# Side-chain changes in a minibinder for molybdenum cofactor cytidylyltransferase

The target, a bacterial molybdenum cofactor cytidylyltransferase: MLIEAVILAAGFSSRAKSYKMTLKVREKTVIERAIESMLNVSSRVIVVGGYKIEKLKPIINRYKNVELIFNENFQEGMFSSVKKGFSHIKGDSFFFMPGDYPLIDDKVCLKLLKHRENEIVIPTYNGKKGHPILMKSYLAKELLQSSKYSNLREFINTKKPIFIPVENEGILLDIDTMEDYKRILALS

The starting binder, 87 residues long: DIVAAAKDPGVQRAVLDALRELVEDARRRGDPVTERLARGLLKIVQSLFAFADGDVDDEELKRLVIEQRLVRIRNALREIAEEARRQ

The two are predicted to dock like this:
Amino acid sequence: MLIEAVILAAGFSSRAKSYKMTLKVREKTVIERAIESMLNVSSRVIVVGGYKIEKLKPIINRYKNVELIFNENFQEGMFSSVKKGFSHIKGDSFFFMPGDYPLIDDKVCLKLLKHRENEIVIPTYNGKKGHPILMKSYLAKELLQSSKYSNLREFINTKKPIFIPVENEGILLDIDTMEDYKRILALS
Amino acid sequence: DIVAAAKDPGVQRAVLDALRELVEDARRRGDPVTERLARGLLKIVQSLFAFADGDVDDEELKRLVIEQRLVRIRNALREIAEEARRQ
Repeated sequence: MLIEAVILAAGFSSRAKSYKMTLKVREKTVIERAIESMLNVSSRVIVVGGYKIEKLKPIINRYKNVELIFNENFQEGMFSSVKKGFSHIKGDSFFFMPGDYPLIDDKVCLKLLKHRENEIVIPTYNGKKGHPILMKSYLAKELLQSSKYSNLREFINTKKPIFIPVENEGILLDIDTMEDYKRILALS
Repeated sequence: DIVAAAKDPGVQRAVLDALRELVEDARRRGDPVTERLARGLLKIVQSLFAFADGDVDDEELKRLVIEQRLVRIRNALREIAEEARRQ
């Protein structure tokens, strides 16, 4: 059974006033922390870049088994990046997460993998849905062959995801603003 | 059994000693590309052994995660072999 991961890093960072993927949290960039959390449980990580992809290249090039792909349609929105990443999946199951979640640990990922026989496994903290999510790869193919959906949530809503409570608030903590960043620094 | 082999101290010593010799041999020959590739492989293998020795009690889950690292090891070994053919 081959496990891969898709990380989205194609979006704008306008609210943070700087490129948030390269902000540092305890010696590592936000994107490095996301990559390493996925490499702990995956044989290969696919990073989807777009806006300011040149800032990602030197970081990604330091990792083995991490592939940086460019979504030329990144201005169309997150769903175009989802589909671009999903089209590169070759394994049996994959983790999916945005690259601006720097506090994911291996305990979360291991807990999701205990439920890997399910089509979609979503972590929760205090009843709130978070990331990463674990999906069977044939669902990526199904999504790519359909024109019915405007976003990943609509597709997932047609399925029967299971929800797994975890003890890590980090599954909810992304960086949108400098206030988010300061909060994450305090928690790290 | 792959989990048992990964946890065996004798296997760990033998594999790590072989990889350290590969790194040192590349360094003695003045082959920096092979040295870099071998150091990368050494790190992946060290990570595998550390995970295997860790506190995860679920044997099937341990095996699954070790298998992901074995794929990465295979890819690293292929890169080293391809570099050797170029020389």

The site on the target comprises the N-terminal residues Met1 to Ile3, a helix end and loop from Leu39 to Ser43, a loop bearing Lys64 and Asn65, and a helical face presenting Asp106, Leu110, Leu113 and Lys114, with Arg116 just beyond. The binder meets it mainly through helix 4, while its Phe51, in helix 3, rests on target Leu110. All structures and outcomes here are computational predictions, not assay results.

## Q68F

Versus the starting design, the Q68F variant is probably a far weaker binder. Binder Gln68, in helix 4, hydrogen-bonds to the backbone of target Met1 and Ile3 and lies against Ile3, Val41, Ser42 and Ser43. Phenylalanine keeps that packing, but its ring has no amide to pair with the backbone.

The binder shifts, gaining salt bridges to target Asp106 and Arg116, while its Leu61 leaves target Leu110 and its Leu64 leaves target Met1 and Arg116. The gains apparently do not repay the losses.

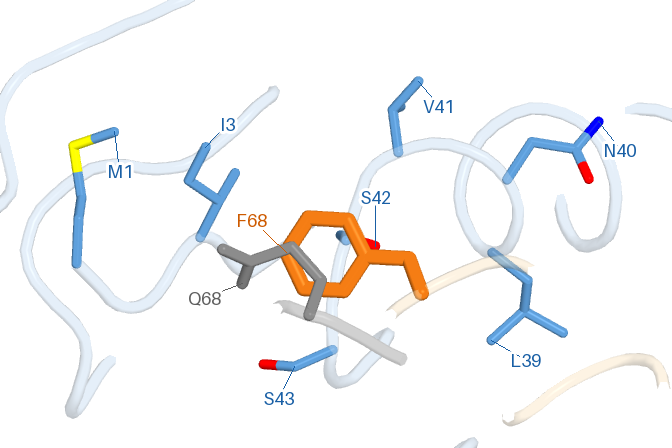
Q68F beside target Met1, Ile3 and Leu39 to Ser43, with the old side chain gray, the new one orange and target residues blue. In every panel, a dashed line is a polar contact in that particular model; the text follows the consensus of the predictions, so the two can differ.

## E67D+Q68V

The predicted effect of E67D+Q68V, relative to the starting design, is to reduce binding. Binder Val68 reaches only target Val41 and Ser42, and the backbone hydrogen bonds disappear. Next door, binder Glu67 only grazes target Met1, and aspartate makes no lasting contact. The binder again shifts, pulling its Val71 off target Leu2. Losing the glutamine is the likelier cause, although the two mutations are not separated.

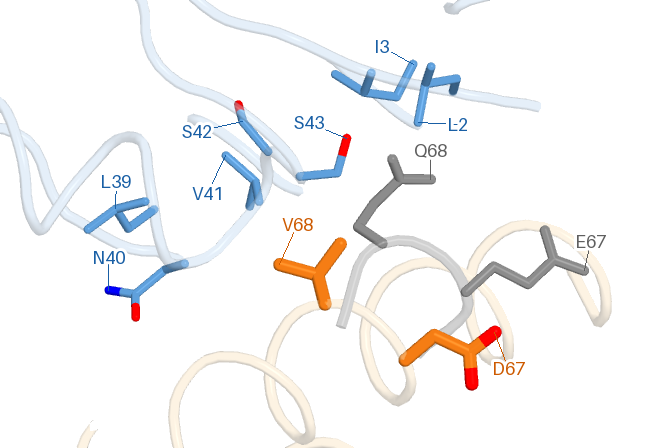
E67D+Q68V with target Leu2, Ile3 and Leu39 to Ser43.

## V71L

When V71L is modeled, the complex is strongly destabilized. Binder Val71, in helix 4, fits against target Leu2 and Ser43, whereas leucine retains only Ser43. Both side chains are hydrophobic, so shape is the probable explanation: valine branches close to the backbone, and leucine carries its bulk farther out.

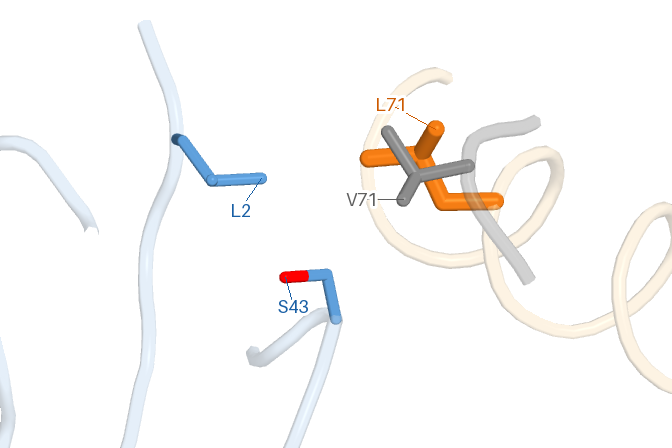
V71L next to target Leu2 and Ser43.

## Q68M

Compared with the starting design, Q68M is expected to bind far more weakly. Methionine is about as long as glutamine but cannot reproduce its hydrogen bonds to target Met1 and Ile3. The variant cannot be placed reliably on the target, so its contacts are unknown, but the outcome suggests that matching the size is not enough.

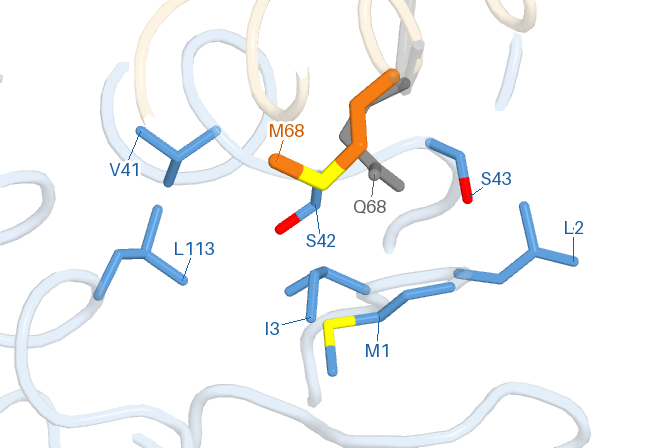
Q68M among target Met1 to Ile3, Val41 to Ser43 and Leu113.

## L61D

What L61D does to predicted binding is reduce it sharply. Binder Leu61, early in helix 4, nestles against target Leu110, Leu113 and Lys114. No dependable bound arrangement emerges with aspartate. A short, charged side chain would presumably give up the hydrophobic packing and be costly to bury beside the target's leucines.

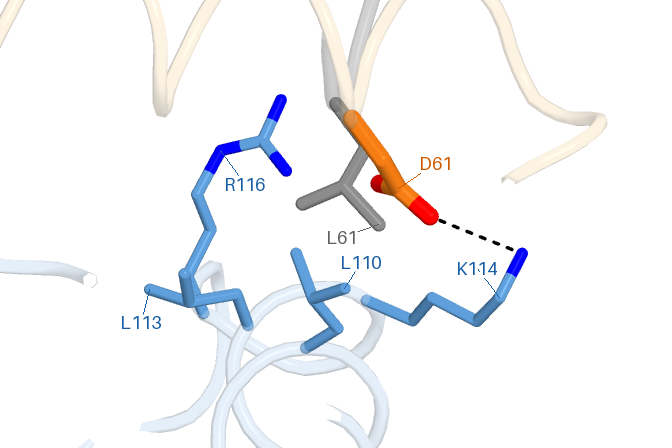
L61D facing target Leu110, Leu113, Lys114 and Arg116.

## D58K+E79Y

Modeling D58K+E79Y gives a less stable complex than the starting design does. Binder Glu79, in helix 4, forms a salt bridge with target Lys64, and tyrosine keeps the contact without the charge pairing. Binder Asp58, in a loop, brushes target Lys114, while lysine there finds no steady partner. Both mutations remove negative charge near a target lysine, and either could be responsible.

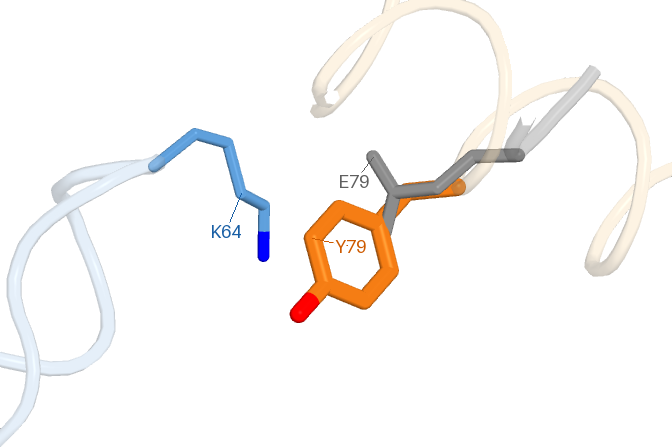
E79Y alongside target Lys64.

## R36D

Against the starting design, R36D is predicted to be the stronger binder. Binder Arg36, in helix 3, has no stable contact with the target, but aspartate forms a salt bridge with target Lys64. Binder Glu79 loses its own bridge to that lysine, so the benefit may come from a better-placed pairing or from removing a like charge nearby. R36D is carried forward as the best design so far.

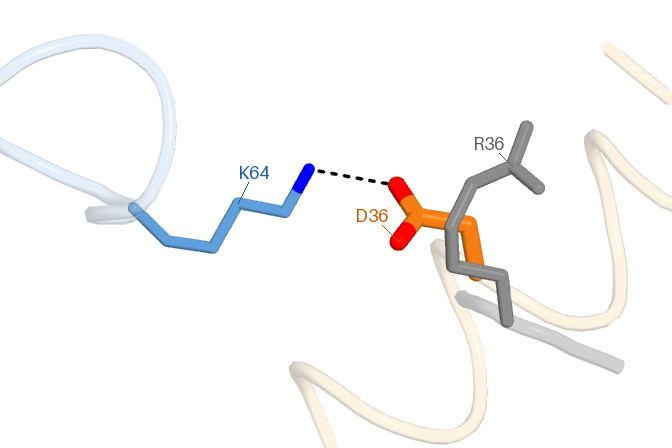
R36D alongside target Lys64.

## L61D in the R36D design

Relative to the best design so far, the computed effect of L61D is again a large loss of binding. The binder gives up the leucine that lies on target Leu110, Leu113 and Lys114, and its position becomes uncertain. The salt bridge from binder Asp36 seems unable to compensate for disrupting this hydrophobic patch.

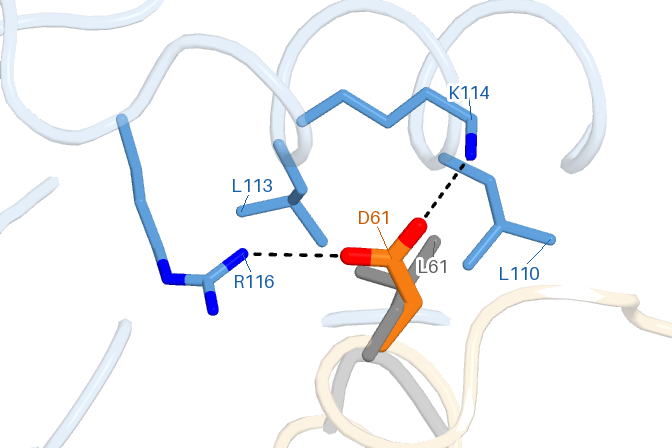
L61D in the R36D design, with target Leu110, Leu113, Lys114 and Arg116.

## D36N+R72K

When D36N+R72K is modeled, the stability of the complex is essentially unaffected. Neutral Asn36 in the binder loses the salt bridge to target Lys64, and binder Glu79 takes it up again. In helix 4, binder Arg72 hydrogen-bonds to target Asn65 and the Leu39 backbone, and packs against Ser43 and Asn65. Lysine keeps the packing and the Leu39 bond but trades the Asn65 bond for one to the target Ser42 backbone, while binder Asn75 now bonds to target Asn65. These exchanges may balance, and neither mutation is kept.

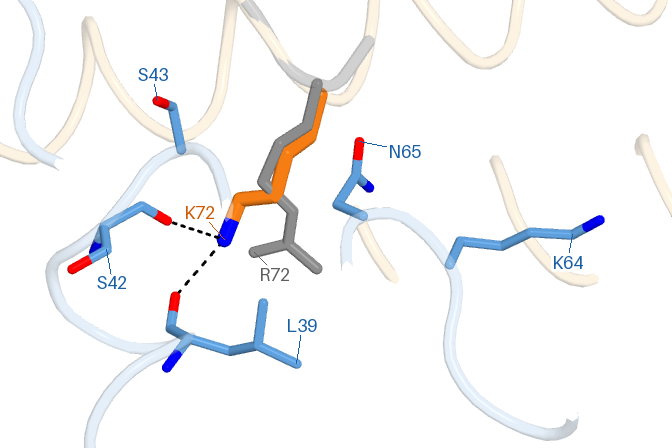
R72K with target Leu39, Ser42, Ser43, Lys64 and Asn65.

## A14E

Versus the best design so far, A14E is predicted to bind about equally well. Binder position 14 lies in helix 2, where neither alanine nor glutamate engages the target. The added charge appears to have nothing to act on across the interface, and alanine stays.

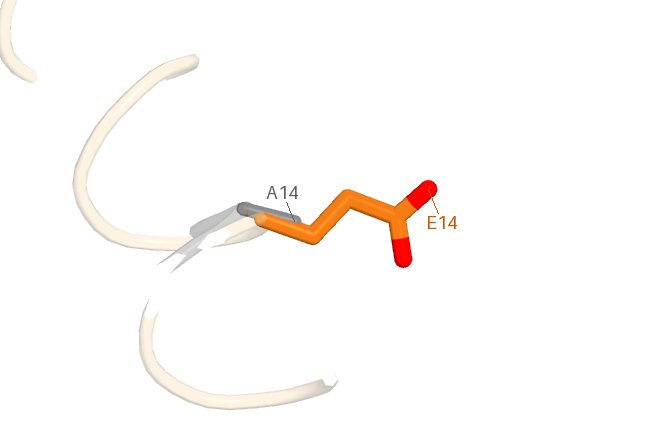
A14E, with no target residue close enough to be drawn.

## E59P

E59P does essentially nothing to predicted binding. Neither glutamate nor proline at binder position 59 holds a target contact, although binder Arg72 gains packing against target Leu39. Proline usually disrupts helices, but is probably tolerated because it sits at the beginning of helix 4, where a backbone NH is not needed for helical hydrogen bonding. The mutation is not retained.

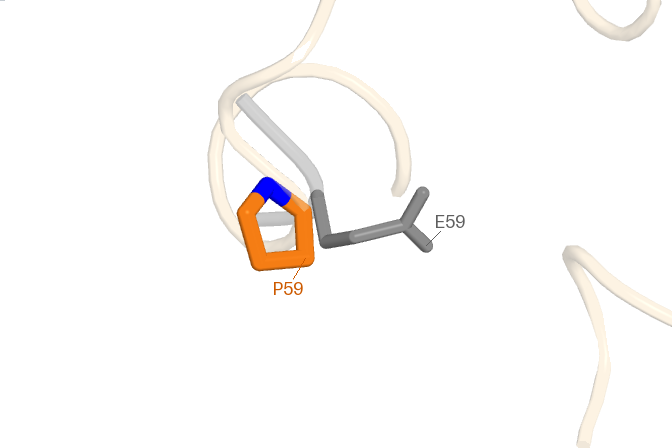
E59P, with no target residue near enough to show.

## V71L in the R36D design

With V71L added to the best design so far, the modeled complex is much less stable. As before, binder Leu71 touches target Ser43 but loses Leu2. Binder Arg72 picks up packing against target Leu39, which apparently cannot replace the fit of valine.

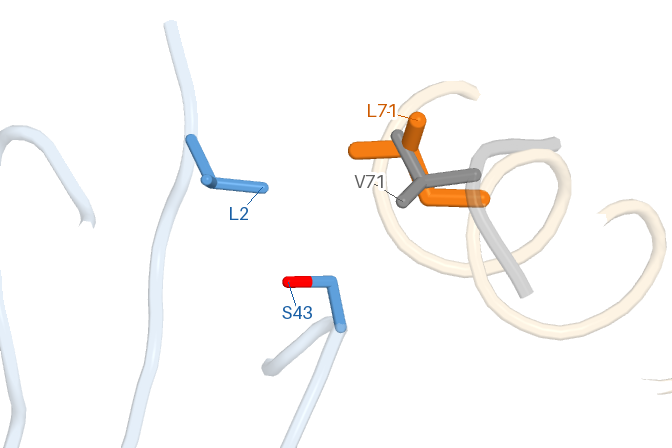
V71L in the R36D design, beside target Leu2 and Ser43.

## L19V+G54R

Compared with the best design so far, L19V+G54R is expected to be the stronger binder. Binder Gly54, in the loop after helix 3, has no steady target contact, whereas arginine reaches target Asp106 and forms a salt bridge. Binder position 19, in helix 2, stays out of the interface as either leucine or valine. The new charge pair is the plausible explanation, but no variant isolates it, and both mutations are carried forward.

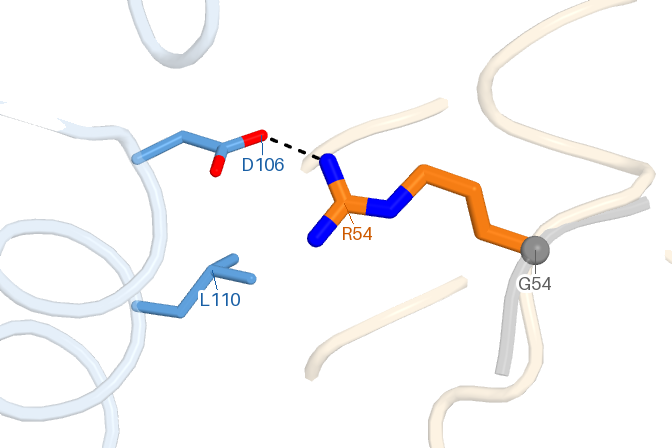
G54R near target Asp106 and Leu110.

## L37V

What L37V does to computed binding, relative to this updated design, is negligible. Binder Leu37, in helix 3, only skims target Lys64, and the shorter valine makes no persistent contact. There seems to be little to lose, and leucine remains.

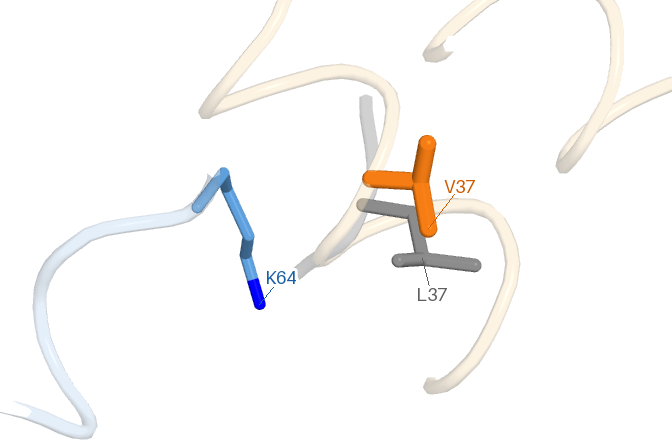
L37V near target Lys64.

## L61F

When L61F is modeled, the complex is greatly destabilized. Phenylalanine preserves the hydrophobic character of binder Leu61, yet no trustworthy placement results, so there are no new contacts to interpret. The rigid ring may be too bulky for the space against target Leu110, Leu113 and Lys114. Taken with L61D, this suggests that the position needs a particular shape as well as a nonpolar surface.

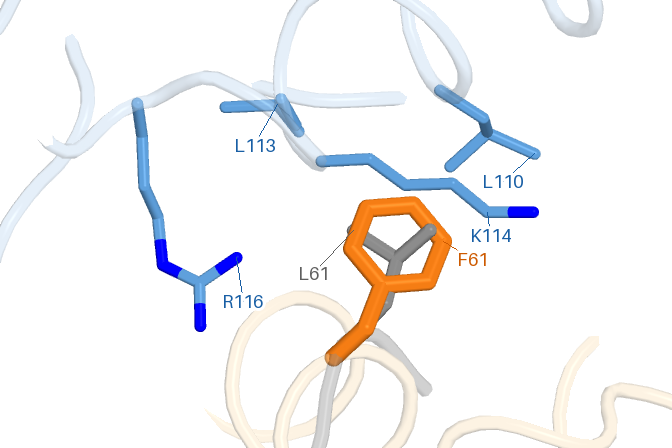
L61F facing target Leu110, Leu113, Lys114 and Arg116.

## A76V

Versus the best design so far, A76V is predicted to bind more strongly. Binder Ala76, in helix 4, makes no consistent target contact, but valine packs against target Lys64. Binder Leu37 now settles against the same lysine, and the backbone of binder Arg72 gains a hydrogen bond to target Asn65. Lysine has a long hydrocarbon stem below its charge, which the added methyl groups probably help to cover. The mutation is kept.

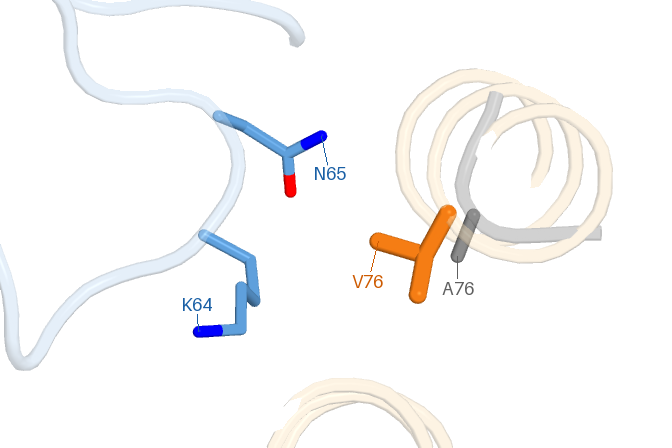
A76V beside target Lys64 and Asn65.

## L19V+R36D+G54R+A76V

The best design overall combines these four mutations and is predicted to bind far better than the starting design, with a confidently modeled interface.

Its sequence: DIVAAAKDPGVQRAVLDAVRELVEDARRRGDPVTEDLARGLLKIVQSLFAFADRDVDDEELKRLVIEQRLVRIRNVLREIAEEARRQ

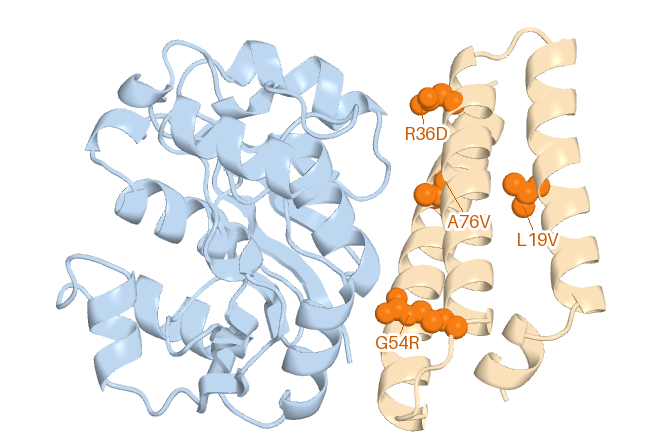
The whole final complex, with the target pale blue, the binder pale orange and the side chains of L19V+R36D+G54R+A76V as orange spheres.

## What this target wants from a binder

The predictions favor an interface carried by binder helix 4. They favor leucine at position 61 against target Leu110, Leu113 and Lys114, glutamine at 68 to hydrogen-bond with the backbone of target Met1 and Ile3, and compact valine at 71 against target Leu2 and Ser43. Binder position 72 supplies a long hydrogen-bond donor to the target Leu39 backbone, with lysine tolerated in place of arginine, at least alongside D36N. Binder Phe51, Leu64 and Arg69 also make contacts, but no variant tests them.

Around this core, the predictions favor complementary charge and modest added packing: aspartate at binder position 36 and valine at 76 for target Lys64, and probably arginine at 54 for target Asp106. They disfavor replacing the amide of binder Gln68 with a hydrophobic group, placing an acid or an aromatic ring at 61, and lengthening Val71 to leucine. Removing binder acids near the target's lysines may also be costly when no other residue takes over the pairing.